# A nanobody against the helix and strand surface of TusB

Greasy and charged side chains lie close together at this site, so a binder has to cover nonpolar surface without leaving polar groups stripped of water and unpaired. The target is the sulfurtransferase complex subunit TusB from a Candidatus Bathyarchaeota archaeon, and the binder is a nanobody. Every structure and outcome here is a computed prediction, with no experimental measurement behind it.

Target sequence: MLIILSKSPFVGDYASIFDMALRAVQKGEKVGVLHIHDSCTALTSDEYSKKLVDAGLNVYALKADCEARGLLKKIKKEVKIVDYQDWVKLVMDEYDRIVSWT

Starting nanobody: QVQLVETGGGLVQPGGSLKLSCAASGSDFEVNAMGWYRQAPGKQRELVATMDKDGTTKSEDSVKGRFTISRDNAKNTVYLQMNSLKPEDTAVYYCNALIYSGDYQAYWGQGTQVTVSS

Modelled complex:
């Protein structure tokens, strides 16, 4: 399951998104969270980034949205920086279902 | 929903040129990126060139200087101008697009055959 997160996780249903992701991981499903738009700002938090990685989630950020916000140097090394072609491959080849949280 | 329609493939001689076109059509969608992949017989599919909605492009090193990605002012159509074609450019060329229409999905065209042979 690839979760595409657009809004900041600190603004809304972050607990619901995280619970869904954890339940999927507990079933043995590959789970990733792709951060786009304003959600990229949460990835400057060690606590947020570490929580996702420690839960067994693959953590991605769209390069263009991070560059537009001046975040590239502030994002943690555990986060995989992806371009639009990497995003296409995530959706087409690497994950079996997509959940957009916009 | 959304359909990608490719045109412009064919047979050309080495050193020749082709222009591929890909149009996205449908209702109530936003294109985030469009581009081209190719797959030669017995090879993995490979990136050729992409353009995002801001006009930022990316190309494979083997095609730089020979292939140019461009788009229509409408932003829903991209082109691949292929110059100085070589036999190793022979492949099926696929258009792809990353599209938002209530969710984010990747779309592929049907592919168009490009054959470079004397």
């Amino acid at each position: 399951m690839l979760i595409i997160l657009s809004k900041s996780p600190f603004v809304g249903d972050y607990a619901s998104i995280f619970d869904m992701a954890l339940r999927a991981v507990q079933k043995g499903e590959k789970v990733g969270v792709l951060h786009i738009h304003d959600s990229c700002t949460a990835l400057t938090s060690d606590e947020y980034s570490k929580k996702l990685v420690d839960a067994g989630l693959n953590v991605y950020a769209l390069k263009a949205d991070c560059e537009a916000r001046g975040l590239l140097k502030k994002i943690k090394k555990e986060v995989k920086i992806v371009d639009y072609q990497d995003w296409v491959k995530l959706v087409m080849d690497e994950y079996d279902r997509i959940v957009s949280w916009t | 929903q959304v359909q990608l329609v490719e045109t412009g493939g064919g047979l050309v001689q080495p050193g020749g040129s082709l222009k591929l076109s890909c149009a996205a059509s449908g209702s109530d969608f936003e294109v985030n990126a469009m581009g081209w992949y190719r797959q030669a017989p017995g090879k993995q599919r490979e990136l050729v060139a992409t353009m995002d909605k801001d006009g930022t492009t990316k190309s494979e090193d083997s095609v730089k200087g020979r292939f140019t990605i461009s788009r229509d002012n409408a932003k829903n159509t991209v082109y691949l101008q292929m110059n100085s074609l070589k036999p190793e450019d022979t492949a099926v060329y696929y258009c792809n697009a990353l599209i938002y229409s209530g969710d984010y999905q990747a779309y592929w065209g049907q592919g168009t055959q490009v054959t470079v042979s004397s």

Numbering runs sequentially along each chain and follows no antibody scheme. In the starting model, CDR2 and the nearby framework meet the target's Asp83, Tyr84 and Gln85. CDR3 runs past target Trp87 to Ile4, Ile36 and Ser100, while the binder's Ala106 and Trp108 cover target Met92. Each round mutates the template, meaning the best design so far, and is judged against it.

## The strand edge and the helix face

Round 1 makes A33H/D103N. In the binder, Ala33 of CDR1 rests on target Tyr84, and Asp103 of CDR3 only grazes target Ser100. The prediction is a better binder, and it becomes the template. His33 stays on Tyr84, while Asn103 packs against target Ile98 and hydrogen-bonds to Ser100 and to the backbone of both. Binder Leu47 leaves target Gln85. An amide can donate hydrogen bonds where a carboxylate cannot, which may suit a strand edge, though the credit cannot be divided between the mutations.

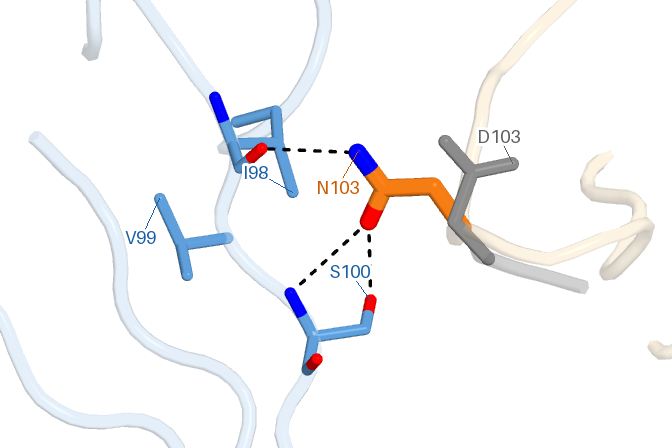
D103N beside target Ile98, Val99 and Ser100, with the old side chain gray, the new one orange and the target's residues blue. These views use one predicted model apiece and draw its polar contacts as dashes; the text goes by what most predictions agree on, which may be fewer bonds.

Round 2 tries L98Y. The binder's Leu98, in CDR3, lies against Tyr84 and Trp87 on a target helix. Computationally, the variant binds far less well than the template, and no reliable complex emerges. Tyrosine is bulkier, flatter and more polar, and probably cannot settle into the space that leucine fills.

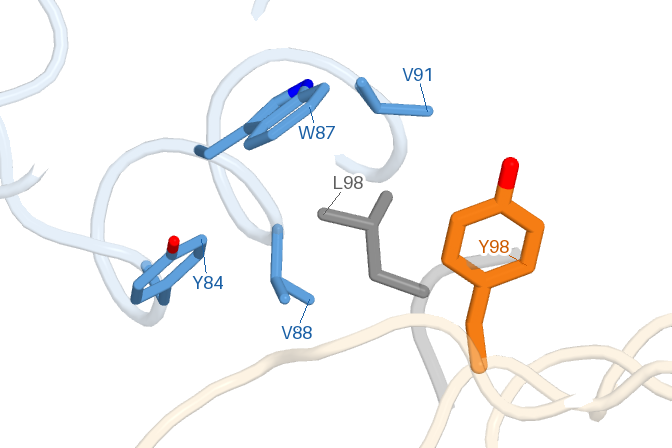
L98Y with target Tyr84, Trp87, Val88 and Val91.

Round 3 introduces D54Y at a CDR2 position with no lasting target contact. It is predicted to yield a looser binder. Yet Tyr54 packs on target Ala64 and Ala68 and hydrogen-bonds to Asp65 and Arg69, while binder Lys53 gains a salt bridge to target Asp65 and both packing and a hydrogen bond with target His37. These attractive contacts do not explain the loss.

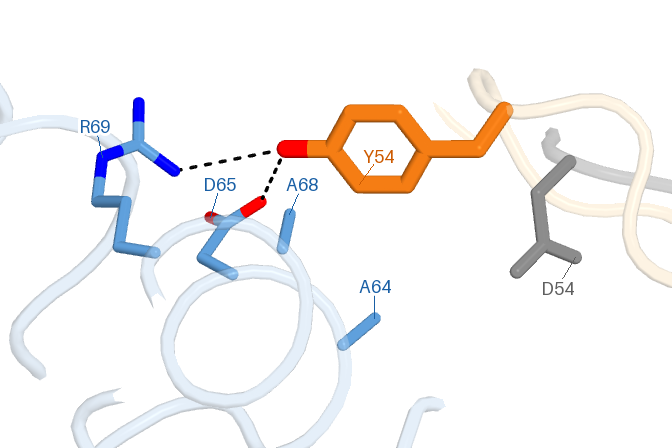
D54Y with target Ala64, Asp65, Ala68 and Arg69.

Round 4 makes L98N, again replacing the leucine that sits on target Tyr84 and Trp87. With this mutation, the modelled binder holds the target far less tightly and finds no convincing placement. Asparagine is close to leucine in shape, so the likely trouble is a polar amide against aromatic surface.

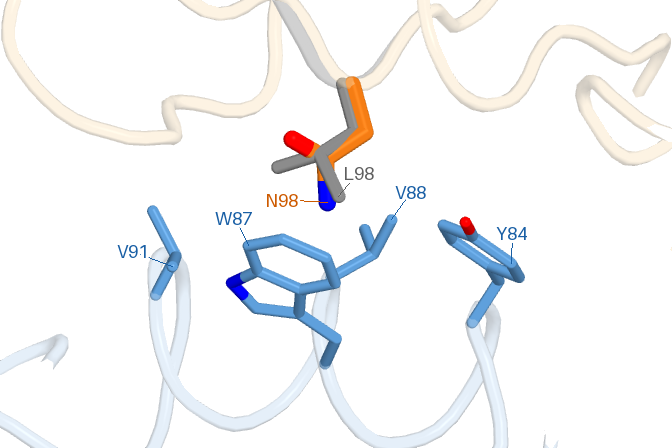
L98N laid onto the template's pose, near target Tyr84, Trp87, Val88 and Val91.

## The polar contacts and the packing beside them

Round 5 combines K58R/N103D. Binder Lys58, in CDR2, forms a salt bridge with target Asp83 and a hydrogen bond with Gln85, while Asn103 grips the strand at target Ile98 and Ser100. Predicted binding drops. Arg58 reproduces the lysine's contacts, but Asp103 keeps only a hydrogen bond to Ser100, giving up the backbone bonds and the packing. That points to position 103, although the arginine is not tested alone.

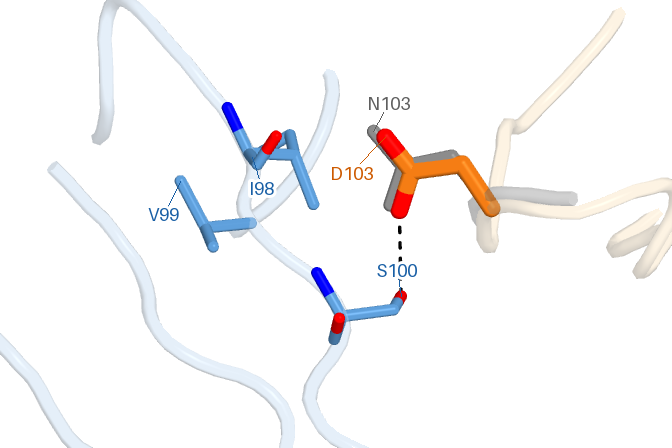
N103D with target Ile98, Val99 and Ser100.

Round 6 brings D54L/K58M. Binder Asp54 has no regular partner, whereas Lys58 engages target Asp83 and Gln85. As a result of the pair, much of the predicted affinity is lost, and the docking becomes uncertain. Methionine has roughly lysine's reach without its charge, so a broken salt bridge is a plausible cause, but Leu54 may also contribute.

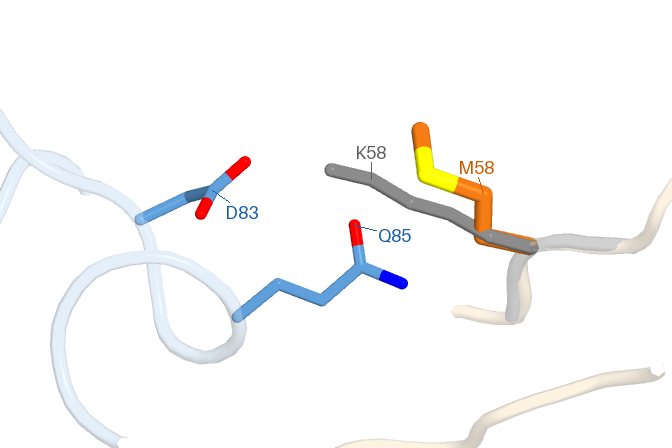
K58M laid onto the template's pose, near target Asp83 and Gln85.

Round 7 makes T50S/L98V. The binder's Thr50, in CDR2, just brushes target Gln85, and Leu98 packs on target Tyr84 and Trp87. The prediction is a much worse binder with no dependable pose. Each mutation trims away a carbon. Valine may be too short to reach the aromatic rings, though the serine's share is unknown.

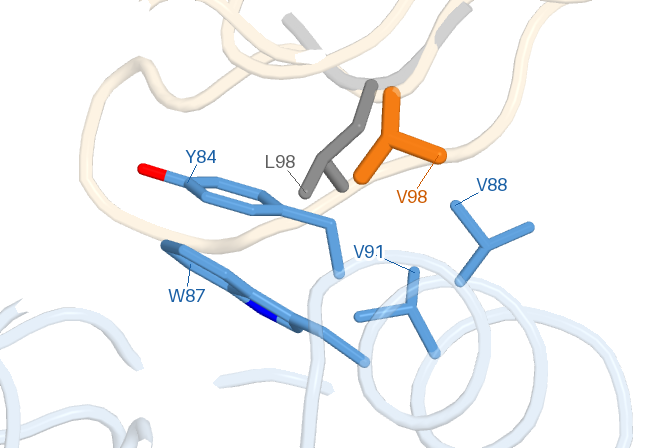
L98V laid onto the template's pose, near target Tyr84, Trp87, Val88 and Val91.

Round 8 tries N103E, replacing the asparagine bonded to target Ile98 and Ser100. Computationally, this variant compares unfavorably with the template. Glu103 retains only a hydrogen bond to the backbone of Ser100. Like aspartate, it loses Ile98, which suggests that the strand prefers a short, neutral group able to both donate and accept.

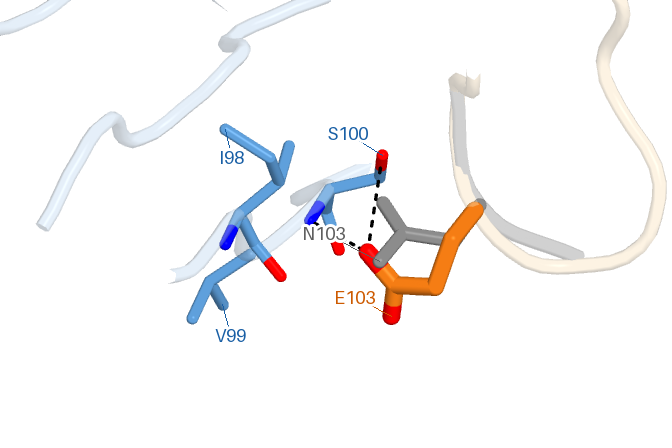
N103E with target Ile98, Val99 and Ser100.

## CDR3 against the helix and the target's C-terminus

Round 9 makes Y100A. The binder's Tyr100 packs against the target's terminal Thr102 and hydrogen-bonds to it. The mutation is predicted to yield a far looser binder, for which no trustworthy complex is found. Alanine offers neither ring nor hydroxyl, and the ring may also have been supporting the shape of CDR3.

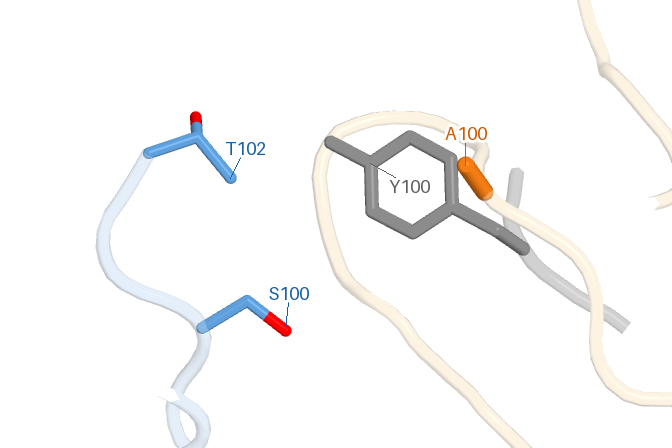
Y100A with target Ser100 and Thr102.

Round 10 introduces L98E where the leucine meets target Tyr84 and Trp87. With it, the binder appears in the prediction to bind much less tightly, and its position on the target is unresolved. A carboxylate here would presumably shed water without finding a compensating charge.

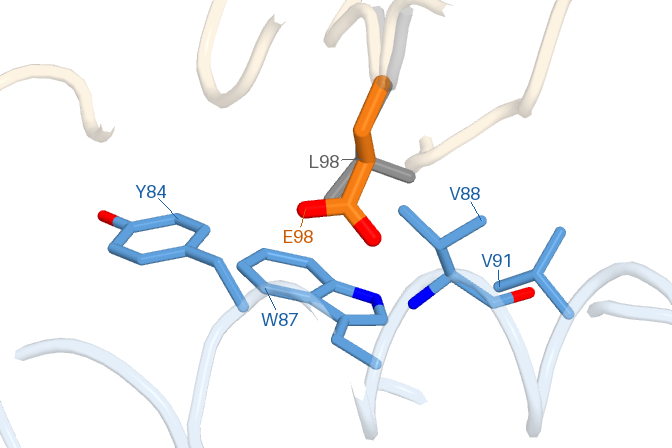
L98E laid onto the template's pose, near target Tyr84, Trp87, Val88 and Val91.

Round 11 combines D52R/L98R. Binder Asp52 and Leu98 both lean on target Tyr84, and the leucine also touches Trp87. Computed binding falls steeply, leaving no credible pose. Long, charged side chains probably crowd this patch. Their effects cannot be separated, but the result fits the other replacements of Leu98.

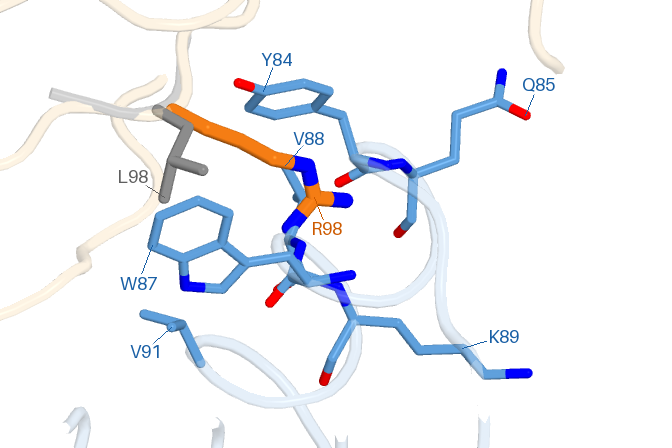
L98R laid onto the template's pose, near target Tyr84, Gln85, Trp87, Val88, Lys89 and Val91.

Round 12 tries Y100T, exchanging the tyrosine that packs on and bonds to target Thr102. As a result, predicted affinity is sharply reduced, and the model cannot place the binder with confidence. Threonine keeps a hydroxyl but fares like alanine, so the ring's bulk and reach seem to be what matter.

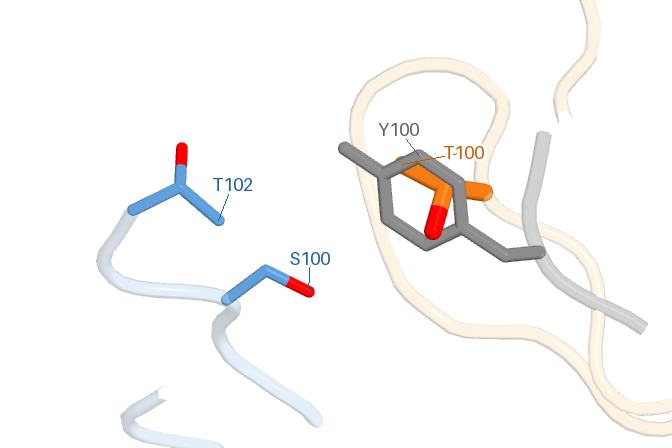
Y100T with target Ser100 and Thr102.

## The rim around His37 and the far end of CDR3

Round 13 makes N32E/D54Y. The binder's Asn32, in CDR1, makes only glancing contact with target Tyr84, and Asp54 has no settled contact. The prediction is a better binder, which takes over as the template. Glu32 hydrogen-bonds to target His37 and packs on Trp87, despite approaching the like charge of target Asp65. Tyr54 again meets target Ala64, Asp65, Ala68 and Arg69, and binder Lys53 bonds to His37.

This design differs from that of round 3 only by N32E, so the glutamate turns that loss into a gain, probably by reaching partners that asparagine misses. Whether it needs Tyr54 alongside it is untested.

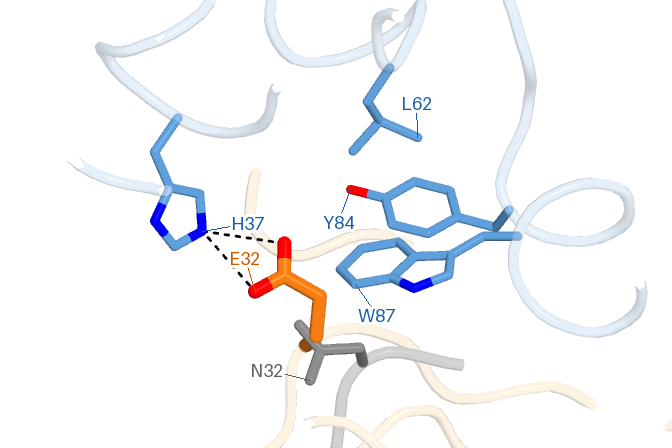
N32E with target His37, Leu62, Tyr84 and Trp87.

Round 14 brings N103S/Y104N. Binder Asn103 holds the strand edge, while Tyr104 packs among target Ile4, Ile36, Trp87 and Ser100 and shares a backbone hydrogen bond with Ser100. Computationally, the variant binds less well than the template. Ser103 hardly reaches target Ile98, Asn104 holds no stable contact, and binder Ala106 leaves target Val88. Binder Tyr100 picks up target Ile4 and Ser6, and Leu47 regains target Gln85, but this apparently cannot replace the missing ring and strand bonds.

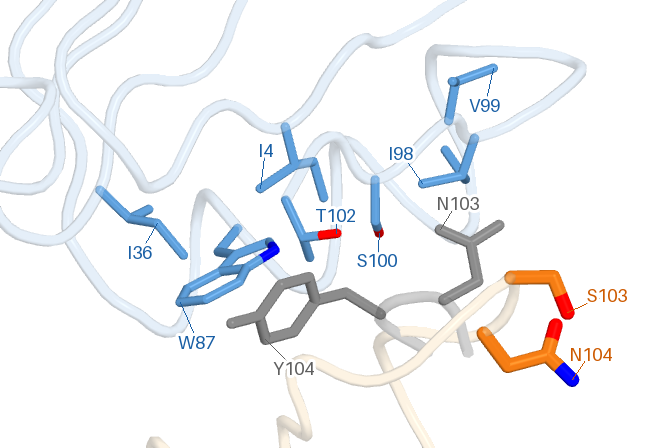
N103S/Y104N with target Ile4, Ile36, Trp87, Ile98, Val99, Ser100 and Thr102.

Round 15 makes E30R at a CDR1 position with no persistent target contact. It is predicted to yield a binder about equal to the template, which stays in place. Arg30 finds no partner either, although binder Lys58 recovers a hydrogen bond to target Gln85. The position probably faces solvent, where reversing the charge matters little.

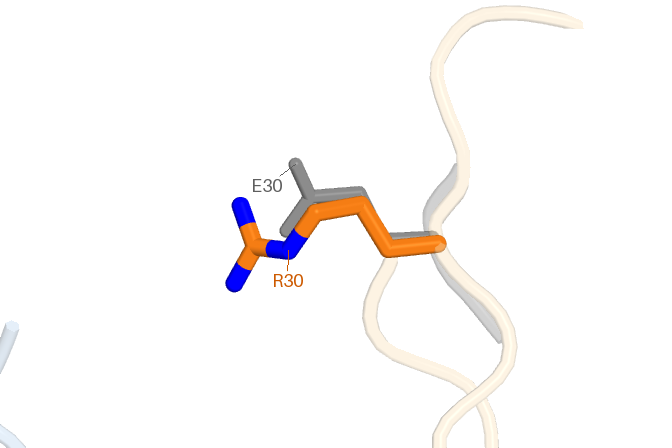
E30R, with no target residue close enough to be drawn.

Round 16 combines E32F/H33A. Binder Glu32 bonds to target His37 and packs on Trp87 near Asp65, and His33 rests on target Tyr84. With both mutations, the modelled binder holds on far less tightly. Phe32 packs on His37 and Trp87 but cannot make the hydrogen bond, Ala33 still touches Tyr84, and binder Tyr54 loses its bond to target Arg69. The rim may need a polar partner more than extra nonpolar surface, though the smaller residue at 33 could share the blame.

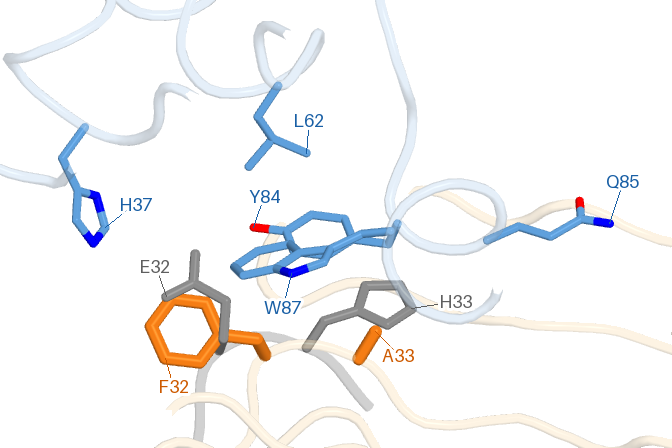
E32F/H33A with target His37, Leu62, Tyr84, Gln85 and Trp87.

Round 17 tries N103I/Y104F, replacing the asparagine on target Ile98 and Ser100 and the tyrosine among target Ile4, Ile36 and Trp87. Predicted binding drops. Phe104 keeps that nonpolar packing and the backbone bond to Ser100 and adds target Thr102, whereas Ile103 merely skims Ser100. Binder Leu47 gains target Gln85 as Ala106 loses Val88. The missing amide is the likelier cause, but a role for the tyrosine hydroxyl is not excluded.

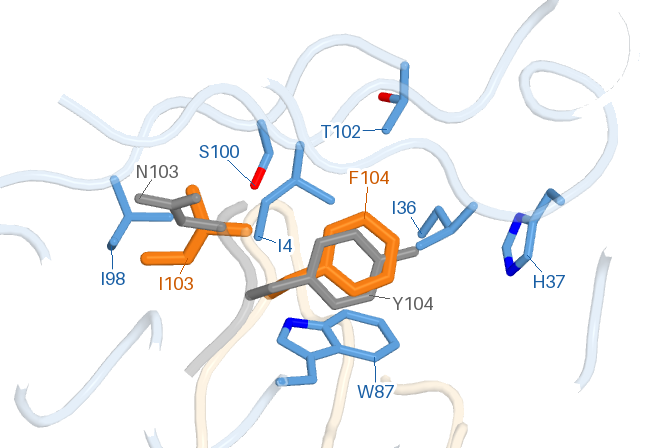
N103I/Y104F with target Ile4, Ile36, His37, Trp87, Ile98, Ser100 and Thr102.

## Around Tyr84 and Gln85

Round 18 makes H33V, changing the histidine that lies on target Tyr84. As a result, predicted affinity is neither gained nor lost to any clear degree, and the template is kept. The binder does shift: Val33 packs on target Tyr84 and Val88, Glu32 moves onto Tyr84, and framework Tyr37 meets target Val88 and Met92. Binder Glu32 and Lys53 lose their bonds to target His37, and Glu32 moves clear of target Asp65. Added packing and less repulsion seem to offset the lost hydrogen bonds.

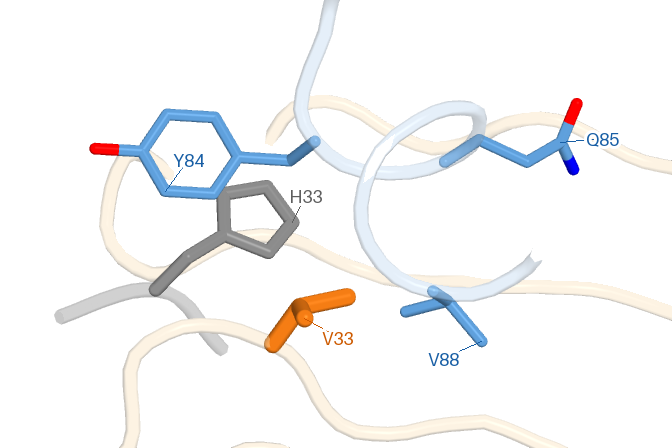
H33V with target Tyr84, Gln85 and Val88.

Round 19 introduces T50D, where the binder's threonine lies at the very edge of contact with target Gln85. The prediction is a better binder, and it becomes the template. Asp50 hydrogen-bonds to Gln85, and binder Lys58 and Leu47 rejoin that residue through a hydrogen bond and packing, respectively. The carboxylate is a good acceptor for the glutamine's amide and may hold it where these neighbours can reach it.

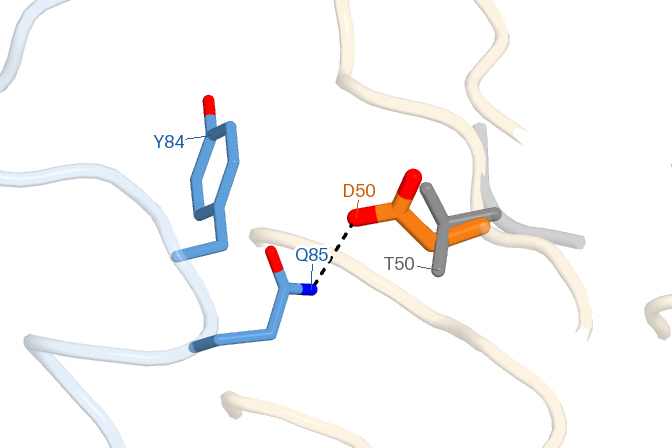
T50D with target Tyr84 and Gln85.

## What this surface asks of a binder

The best design overall carries N32E/A33H/T50D/D54Y/D103N. It is predicted to bind far better than the starting nanobody, and its interface is modelled with confidence.

Final nanobody: QVQLVETGGGLVQPGGSLKLSCAASGSDFEVEHMGWYRQAPGKQRELVADMDKYGTTKSEDSVKGRFTISRDNAKNTVYLQMNSLKPEDTAVYYCNALIYSGNYQAYWGQGTQVTVSS

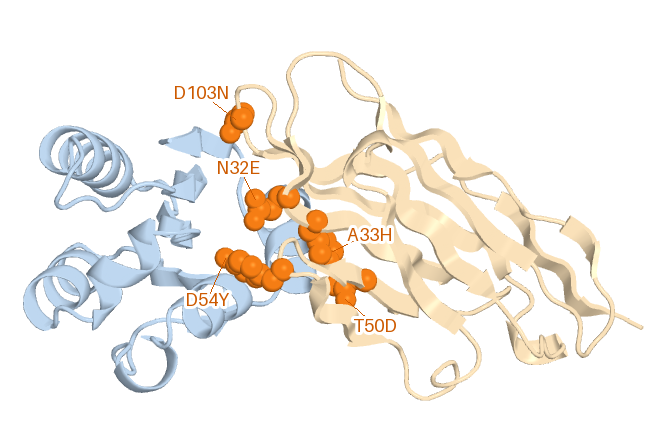
The whole final complex, with the target pale blue, the binder pale orange and the side chains that differ from the start as orange spheres.

The predictions favor a well-fitted nonpolar centre. Binder position 98 wants leucine against target Tyr84, Trp87 and Val88, since every variant replacing it loses a reliable pose. Position 100 favors tyrosine beside target Thr102, and position 104 appears to want an aromatic ring among target Ile4, Ile36 and Trp87. Binder Ala106 and Trp108 cover target Met92 but are never varied.

Around that centre, the models favor matched polar groups: asparagine at 103 for the target's strand edge, glutamate at 32 for His37, aspartate at 50 for Gln85, and probably a positive charge at 58 for Asp83. Tyr54 reaches target Ala64 and Arg69, but is part of a predicted gain only in company with Glu32. Position 33 accepts histidine or valine, and position 30 either charge.

The predictions argue against polar, charged or resized side chains at 98, small ones at 100, and acidic ones or others lacking the amide at 103. They also caution against judging a mutation by its new contacts alone, because a richer-looking interface can still be predicted to bind less well.